Tuning a minibinder against a Micromonospora methyltransferase-related protein

A tryptophan, its broad ring next to a tyrosine near the end of a helix, is the landmark of this binding site. The target is a Micromonospora protein containing a methylated-DNA-[protein]-cysteine S-methyltransferase DNA binding domain, and the binder is a helical protein of 80 residues. All structures here are computed, and every verdict on binding is a prediction drawn from them, with nothing measured.

Target sequence: MTNGMRAQWALQARAALIVAAMRRSILTYGELGAAIGISGVGLRNQLRHVLVDVSNECIAHKEPSLAALVVNASTGQPGAGWQDGKVPWHGEVQRVFRYWAGPRGAKKGTADDDSSG

Starting binder: MMTLEEITAELAKEFLKFMDKRARKRLRKMSLDELEVKREETIEFLNSPKLKKEPEFVRNAQKSDLEIVEEIIKEKKAQQ

Predicted structure:
């Protein structure tokens, strides 16, 4: 994977993942690969590098990590990095959805409860 | 022989078709009250600064999402 291809793929992956986030949708590695033109043996390894770049771009934008939306088709779970027990995957997914799709199912009564005092 | 730009555009088009199909499936499971909230949120988000700095593809995808939400609302009202 060349640096030029990796940079191009990271831009494409970011756009695809923002669309997924706005729709509150999870993508498999295969689905993301199809969106940006990567397939075949080594798909997951190539996308792992691309998703590092996506995460770094999110940090630069002060956004939650869009990479959290990408899971293994067979397990529905994130890759090994998210399974280390130190990164709360479900929480990051909810932060991504909240950021891009809005506070769906937000606690409407919470604001009213605050005013009841 | 397609250029890189043409290949990128075709992949984005196919991806959006895939995502629109999933959106319809998800939205059809929502109640009318939930769909009206989703419509209002989508309109608000379309006007937010977050989308203005993203590629046109992203903004167009959100416009498509709004159209789908409105389509599903009409379908549900017709079934009442």
């Amino acid at each position: 994977m060349t640096n030029g291809m990796r940079a191009q793929w990271a831009l494409q992956a970011r756009a695809a993942l923002i669309v997924a986030a706005m729709r509150r949708s999870i993508l498999t590695y295969g689905e993301l690969g199809a969106a940006i033109g990567i397939s075949g043996v080594g798909l997951r390894n190539q996308l792992r590098h691309v998703l590092v770049d996506v995460s770094n771009e999110c940090i630069a934008h002060k956004e939650p990590s869009l990479a959290a939306l990408v899971v293994n088709a067979s397990t529905g779970q994130p890759g090994a990095g998210w399974q280390d027990g130190k990164v709360p995957w479900h929480g990051e997914v909810q932060r991504v959805f909240r950021y891009w799709a809005g506070p769906r199912g937000a606690k409407k009564g919470t604001a009213d409860d605050d005013s009841s005092g | 022989m397609m250029t890189l730009e043409e290949i990128t555009a075709e992949l984005a088009k196919e991806f959006l078709k895939f995502m629109d199909k999933r959106a319809r499936k998800r939205l059809r499971k929502m109640s009318l009250d939930e769909l009206e909230v989703k419509r209002e949120e989508t309109i608000e988000f379309l006007n937010s600064p977050k989308l203005k700095k993203e590629p046109e593809f992203v903004r167009n995808a959100q416009k498509s999402d709004l159209e789908i939400v409105e389509e599903i609302i009409k379908e549900k009202k017709a079934q009442q």

Each mutant is made from, and compared with, the parent, meaning the best design so far. Substitutions are always in the binder.

1. Q: Is L11F predicted to improve on the parent? A: No, it is a large step backward. Binder L11, in the loop after helix 1, rests against target I36 and G37, and phenylalanine reaches the same residues. The contacts do not explain the drop, though a rigid ring may fit this spot poorly.

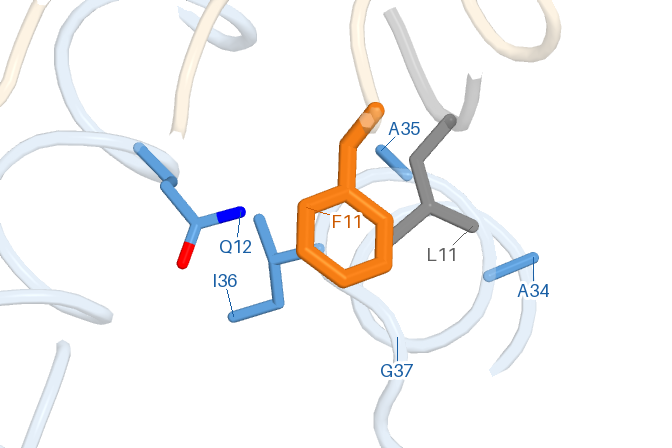
L11F beside target A35, I36 and G37, with the old side chain gray, the new one orange and target residues blue. In every panel, a dashed line is a polar contact in that particular model; some don't hold up in repeat predictions, and the text doesn't count them.

2. Q: Would L51N make the modelled binding worse or better? A: Much worse. Binder L51, in helix 4, only grazes target M22, and asparagine finds no lasting partner. Contacts shift far away, with binder T8 leaving target Q12 and binder M19 losing its backbone hydrogen bond to target R23. A polar amide here may disturb how the binder sits.

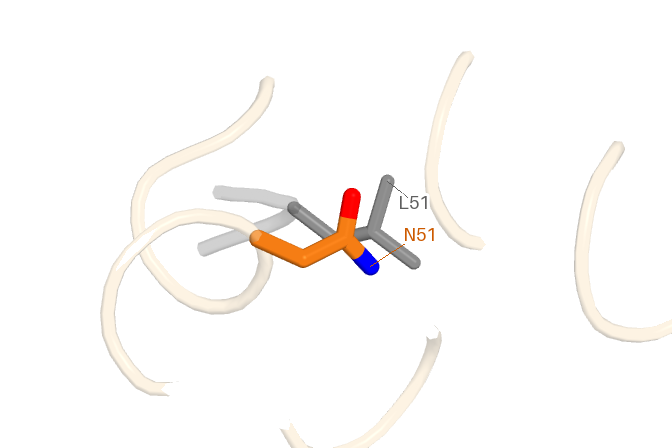
L51N, with the old binder laid onto the new pose and no target residue near enough to draw.

3. Q: What does F45Y do to predicted affinity? A: It lowers it. Binder F45, in helix 3, lies against target M22 and W100. Tyrosine keeps W100, reaches A101 and hydrogen-bonds to the G102 backbone, but gives up M22. The new bond apparently does not repay the lost nonpolar contact.

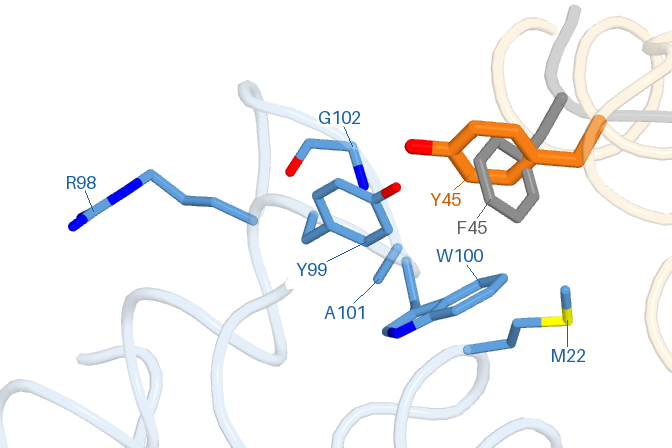
F45Y with target M22, W100, A101 and G102.

4. Q: Is the F57K mutant expected to beat the parent? A: No, it falls far behind. Binder F57, in helix 5, covers target A15 and V19, whereas lysine makes no persistent contact. A charged, flexible chain is probably a poor cover for these small nonpolar side chains.

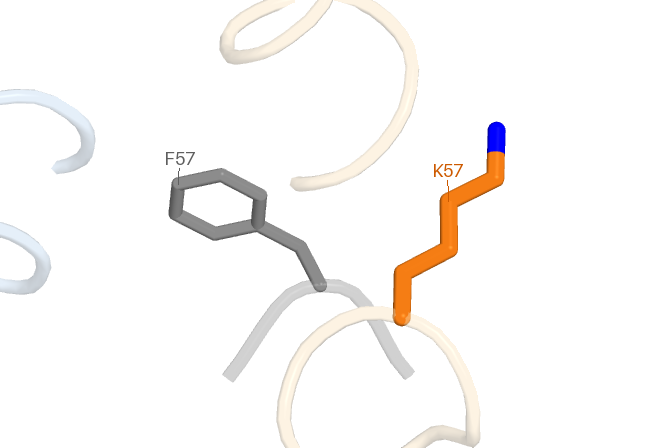
F57K, with the old binder overlaid on the new pose and no target residue within drawing range.

5. Q: Would L11V/E54W weaken or strengthen binding in the model? A: It weakens it greatly. The shorter valine in the binder's loop trades target I36 and G37 for Q12. Binder E54, in the loop before helix 5, has a salt bridge to target R14 and touches I18 and W100; tryptophan lies against Y99 and W100 but loses the bridge and I18. Either substitution, or both, could be responsible.

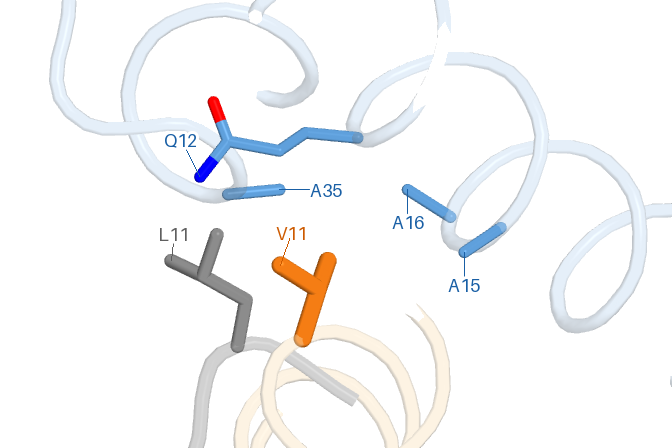
L11V near target Q12, A15, A16 and A35, with the old binder laid onto the new pose.

6. Q: How does F57Y affect computed affinity? A: It reduces it. The binder's ring still meets target A15 but no longer V19. Taken with the lysine mutant, this suggests that the patch prefers a wholly nonpolar partner, with even a hydroxyl unwelcome.

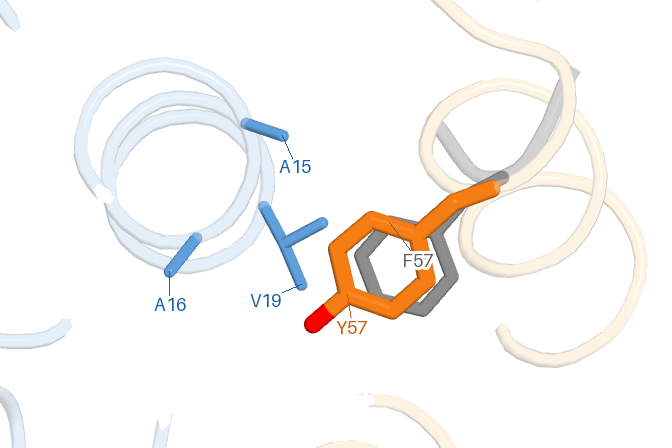
F57Y with target A15, A16 and V19.

7. Q: Does F15M count as a predicted improvement? A: No, it is a major setback. Binder F15, in helix 2, sits among target A16, V19, L27 and A35. Methionine reaches only target A15 and A16, and binder L11 slips off target I36 and G37. A slender chain seems unable to fill this hydrophobic hollow as the ring does.

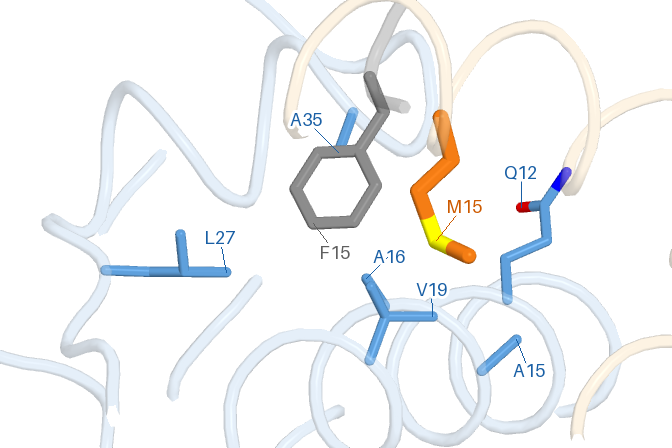
F15M among target A15, A16, V19, L27 and A35.

8. Q: Should Q62L make predicted binding worse or better? A: Worse. Binder Q62, in helix 5, leans on target M22, and so does leucine. A nonpolar residue might seem a natural match for methionine, but it gains no new partner, and the contacts leave the decline unexplained.

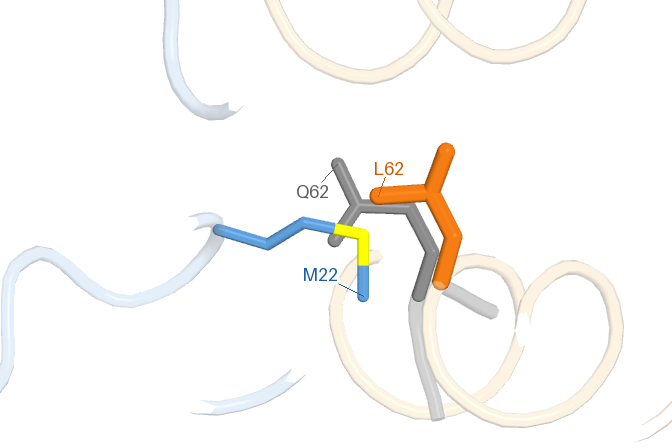
Q62L next to target M22.

9. Q: What happens to modelled affinity with K50G? A: It drops sharply. Binder K50, in helix 4, lays its chain along target Y99 and W100 and hydrogen-bonds to the Y99 backbone. Glycine loses all of this and may also loosen the helix. The target helix ends near here, where backbone carbonyls typically welcome a positively charged donor.

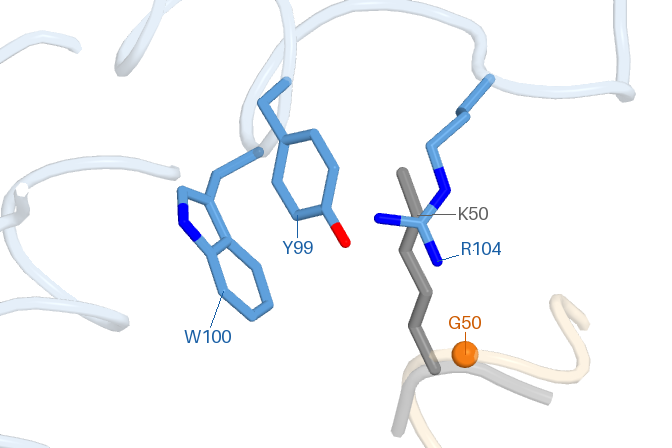
K50G with target Y99, W100 and R104.

10. Q: Is E41F predicted to be an advance on the parent? A: Yes, and it becomes the new parent. Binder E41, in helix 3, only brushes target A101, P103 and R104. Phenylalanine settles against target W100, A101 and G102, probably covering surface that suits a ring better than a carboxylate. Helix 1 contacts change too, with binder I7 meeting target Q8 and Q12.

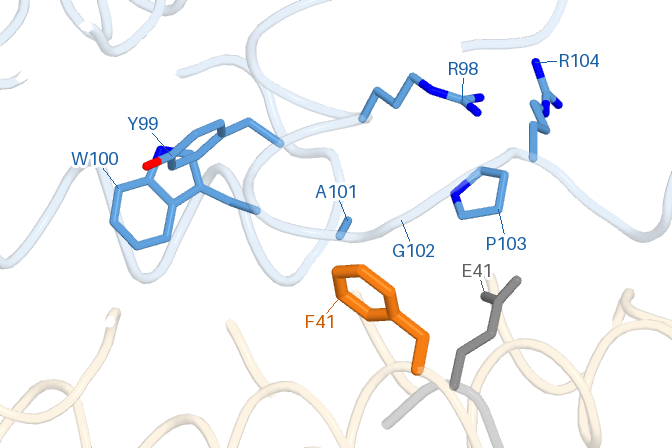
E41F beside target W100, A101, G102, P103 and R104.

11. Q: Would L11M/E34Q hurt or help the computed binding? A: Neither, and the parent stays. Binder L11 now touches target Q12 and I36, while methionine touches Q12, A15 and A16. In helix 3, binder E34 rests on target G105, and glutamine only skims G105 and A106. Both may be tolerated, or their effects may cancel.

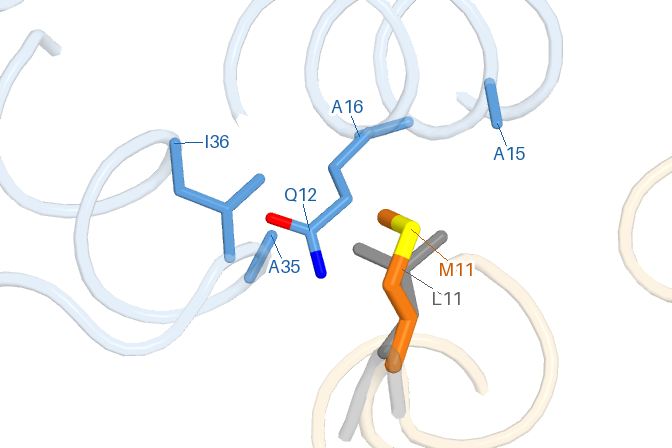
L11M with target Q12, A15, A16 and I36.

12. Q: What does F15M/A61M do to expected affinity? A: It lowers it greatly. Methionine at binder position 15 holds target A16, V19 and A35 but misses L27. Binder A61, in helix 5, touches target V19 and makes a backbone hydrogen bond to target R23; methionine keeps only V19. F15M was very costly alone, so the share due to A61M is unclear.

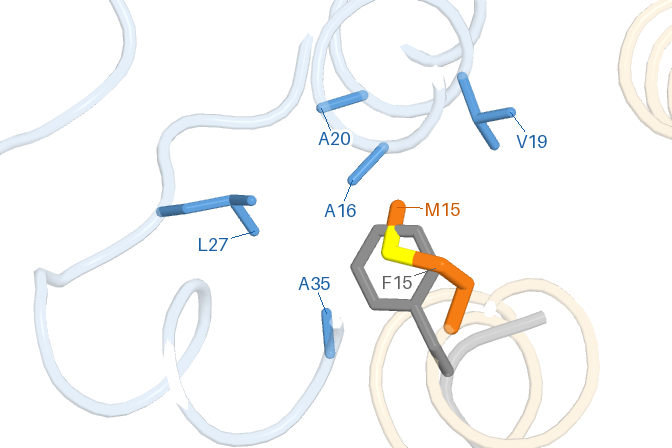
F15M with target A16, V19, L27 and A35.

13. Q: Does the model favor E10Q/K50R over the parent? A: Yes, and both substitutions are carried forward with E41F. Binder E10, in helix 1, hardly reaches target Q8 and Q12, whereas glutamine hydrogen-bonds to Q12. Arginine, like the lysine before it, lies along target Y99 and bonds to its backbone. Binder A12 also gains contact with target A35, while binder E54 loses target I18. The gain belongs to the pair, since neither is tested alone.

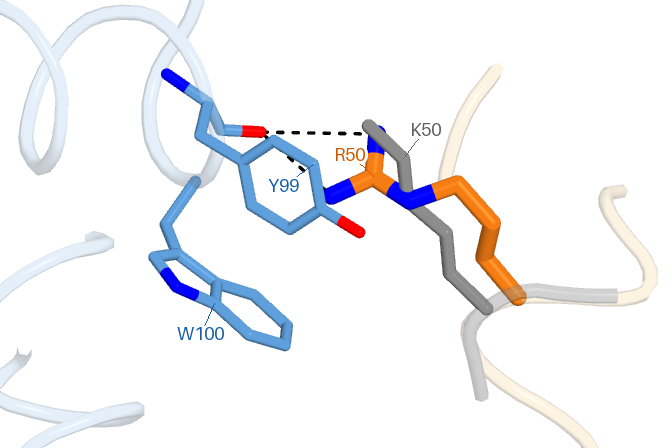
K50R beside target Y99 and W100.

14. Q: Would F41W leave predicted binding worse or better? A: About the same, so binder F41 stays. Tryptophan keeps target W100, A101 and G102 and adds P103. Phenylalanine seems to cover the useful surface already, although there is room for a larger ring.

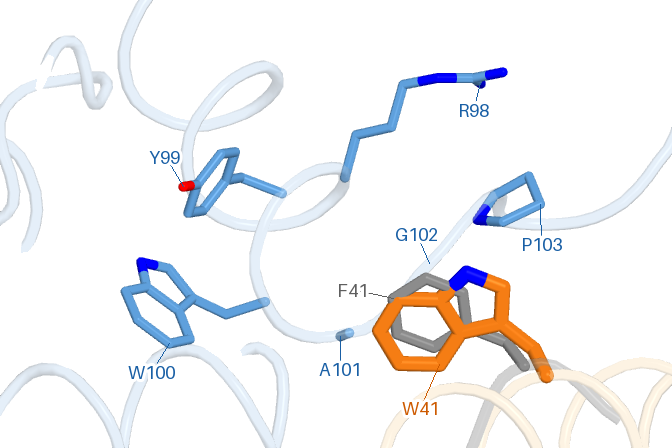
F41W with target W100, A101, G102 and P103.

15. Q: How does computed affinity respond to F18V/R26E? A: It holds steady, and the parent is kept. In the binder's helix 2, valine gives up the contact F18 makes with target E31. Binder R26 sits against the like-charged target R24, while glutamate forms a salt bridge with target R104. Binder D65 also gains a bridge to target R23. The better charge pairing may offset the lost ring, or neither may matter much.

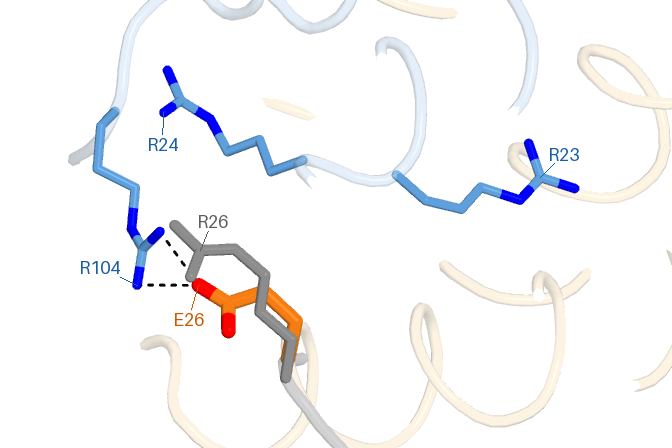
R26E with target R23, R24 and R104.

16. Q: Is L51A a predicted step up from the parent? A: No, the two are roughly equal, and leucine stays. Alanine loses the binder's faint contact with target M22 at no apparent cost. The earlier trouble with L51N therefore more likely reflects asparagine's polarity or weak helix preference than the missing leucine, although the parents differ.

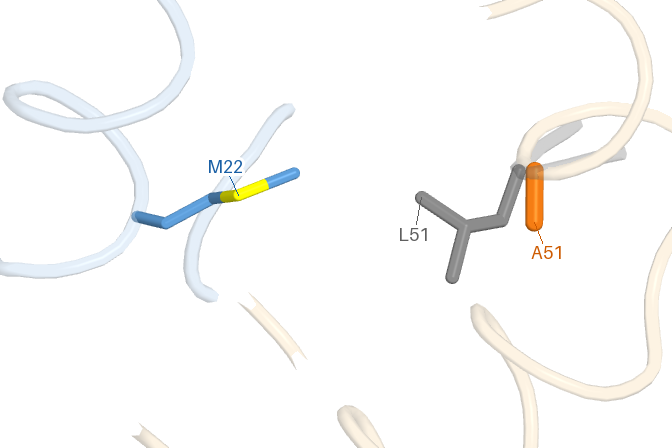
L51A near target M22.

17. Q: Would F15M/A23Y make the modelled binder worse or better? A: Worse. Methionine again misses target L27, and binder A12 loses its contact and backbone hydrogen bond with target A35. At binder position 23, in helix 2, tyrosine touches target R23 just as alanine does. The drop is smaller than with F15M alone, but the parent has changed, so A23Y cannot be credited with softening it.

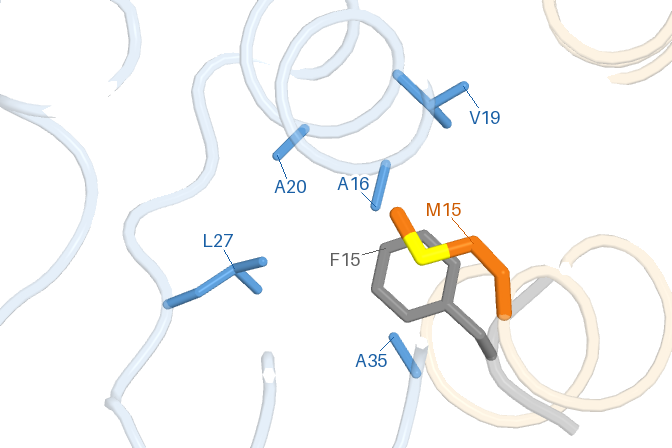
F15M amid target A16, V19, A20, L27 and A35.

18. Q: What does Q10M do to the binder's predicted affinity? A: Nothing meaningful, so glutamine remains. Methionine loses the hydrogen bond to target Q12 and just brushes Q8 and Q12, suggesting that the bond contributes little. The earlier gain from E10Q/K50R could still come from removing the glutamate, adding the arginine, or both.

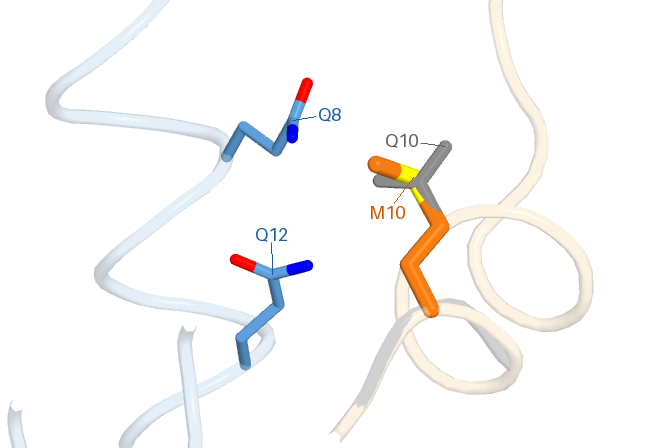
Q10M with target Q8 and Q12.

19. Q: Is R50Y expected to improve on the parent? A: No, it is a step backward. Binder R50 lies along target Y99 and bonds to its backbone, while tyrosine keeps no stable contact. Binder A12 also loses its side-chain contact with target A35. With the glycine result, this suggests that bulk is not enough and that the position needs a long, flexible hydrogen-bond donor.

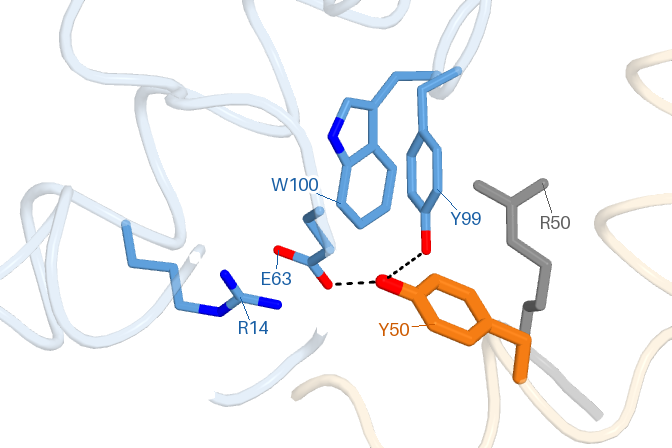
R50Y with target R14, E63, Y99 and W100.

The best design overall is E10Q/E41F/K50R, which is predicted to bind better than the starting binder and has a confidently modelled interface.

Final binder: MMTLEEITAQLAKEFLKFMDKRARKRLRKMSLDELEVKREFTIEFLNSPRLKKEPEFVRNAQKSDLEIVEEIIKEKKAQQ

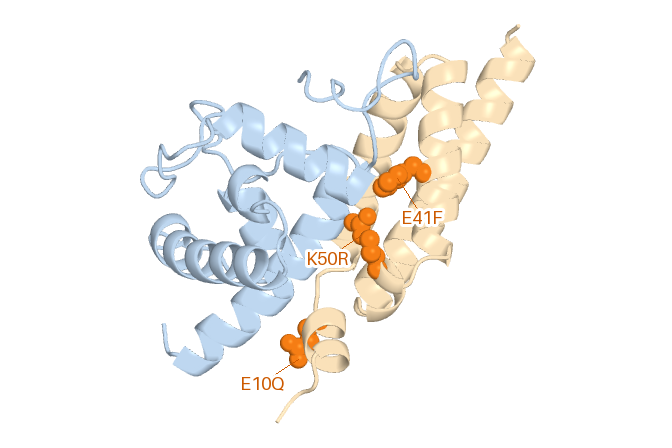
The whole final complex, with the target pale blue, the binder pale orange and the side chains that differ from the start as orange spheres.

What this target wants, according to the predictions, is chiefly nonpolar rings in well-defined places. They favor binder F15 among target A16, V19, L27 and A35, binder F57 over target A15 and V19, and binder F45 between target M22 and W100. At binder position 41, phenylalanine or tryptophan suits the target stretch from W100 to G102. At position 50, lysine or arginine reaches the backbone of target Y99.

The best model also retains salt bridges from binder D20, R22 and E54 to target R23, E31 and R14, respectively, though no mutant tests them in isolation. The predictions favor keeping binder L11 and Q62, and leave some freedom at position 10 (glutamine or methionine) and position 51 (leucine or alanine).

In the binder, they argue against methionine at 15, tyrosine at 45 or 57, lysine at 57, glycine or tyrosine at 50, phenylalanine at 11, asparagine at 51 and leucine at 62. Above all, they favor keeping the target's nonpolar patches covered, even where a substitution offers a new hydrogen bond in exchange.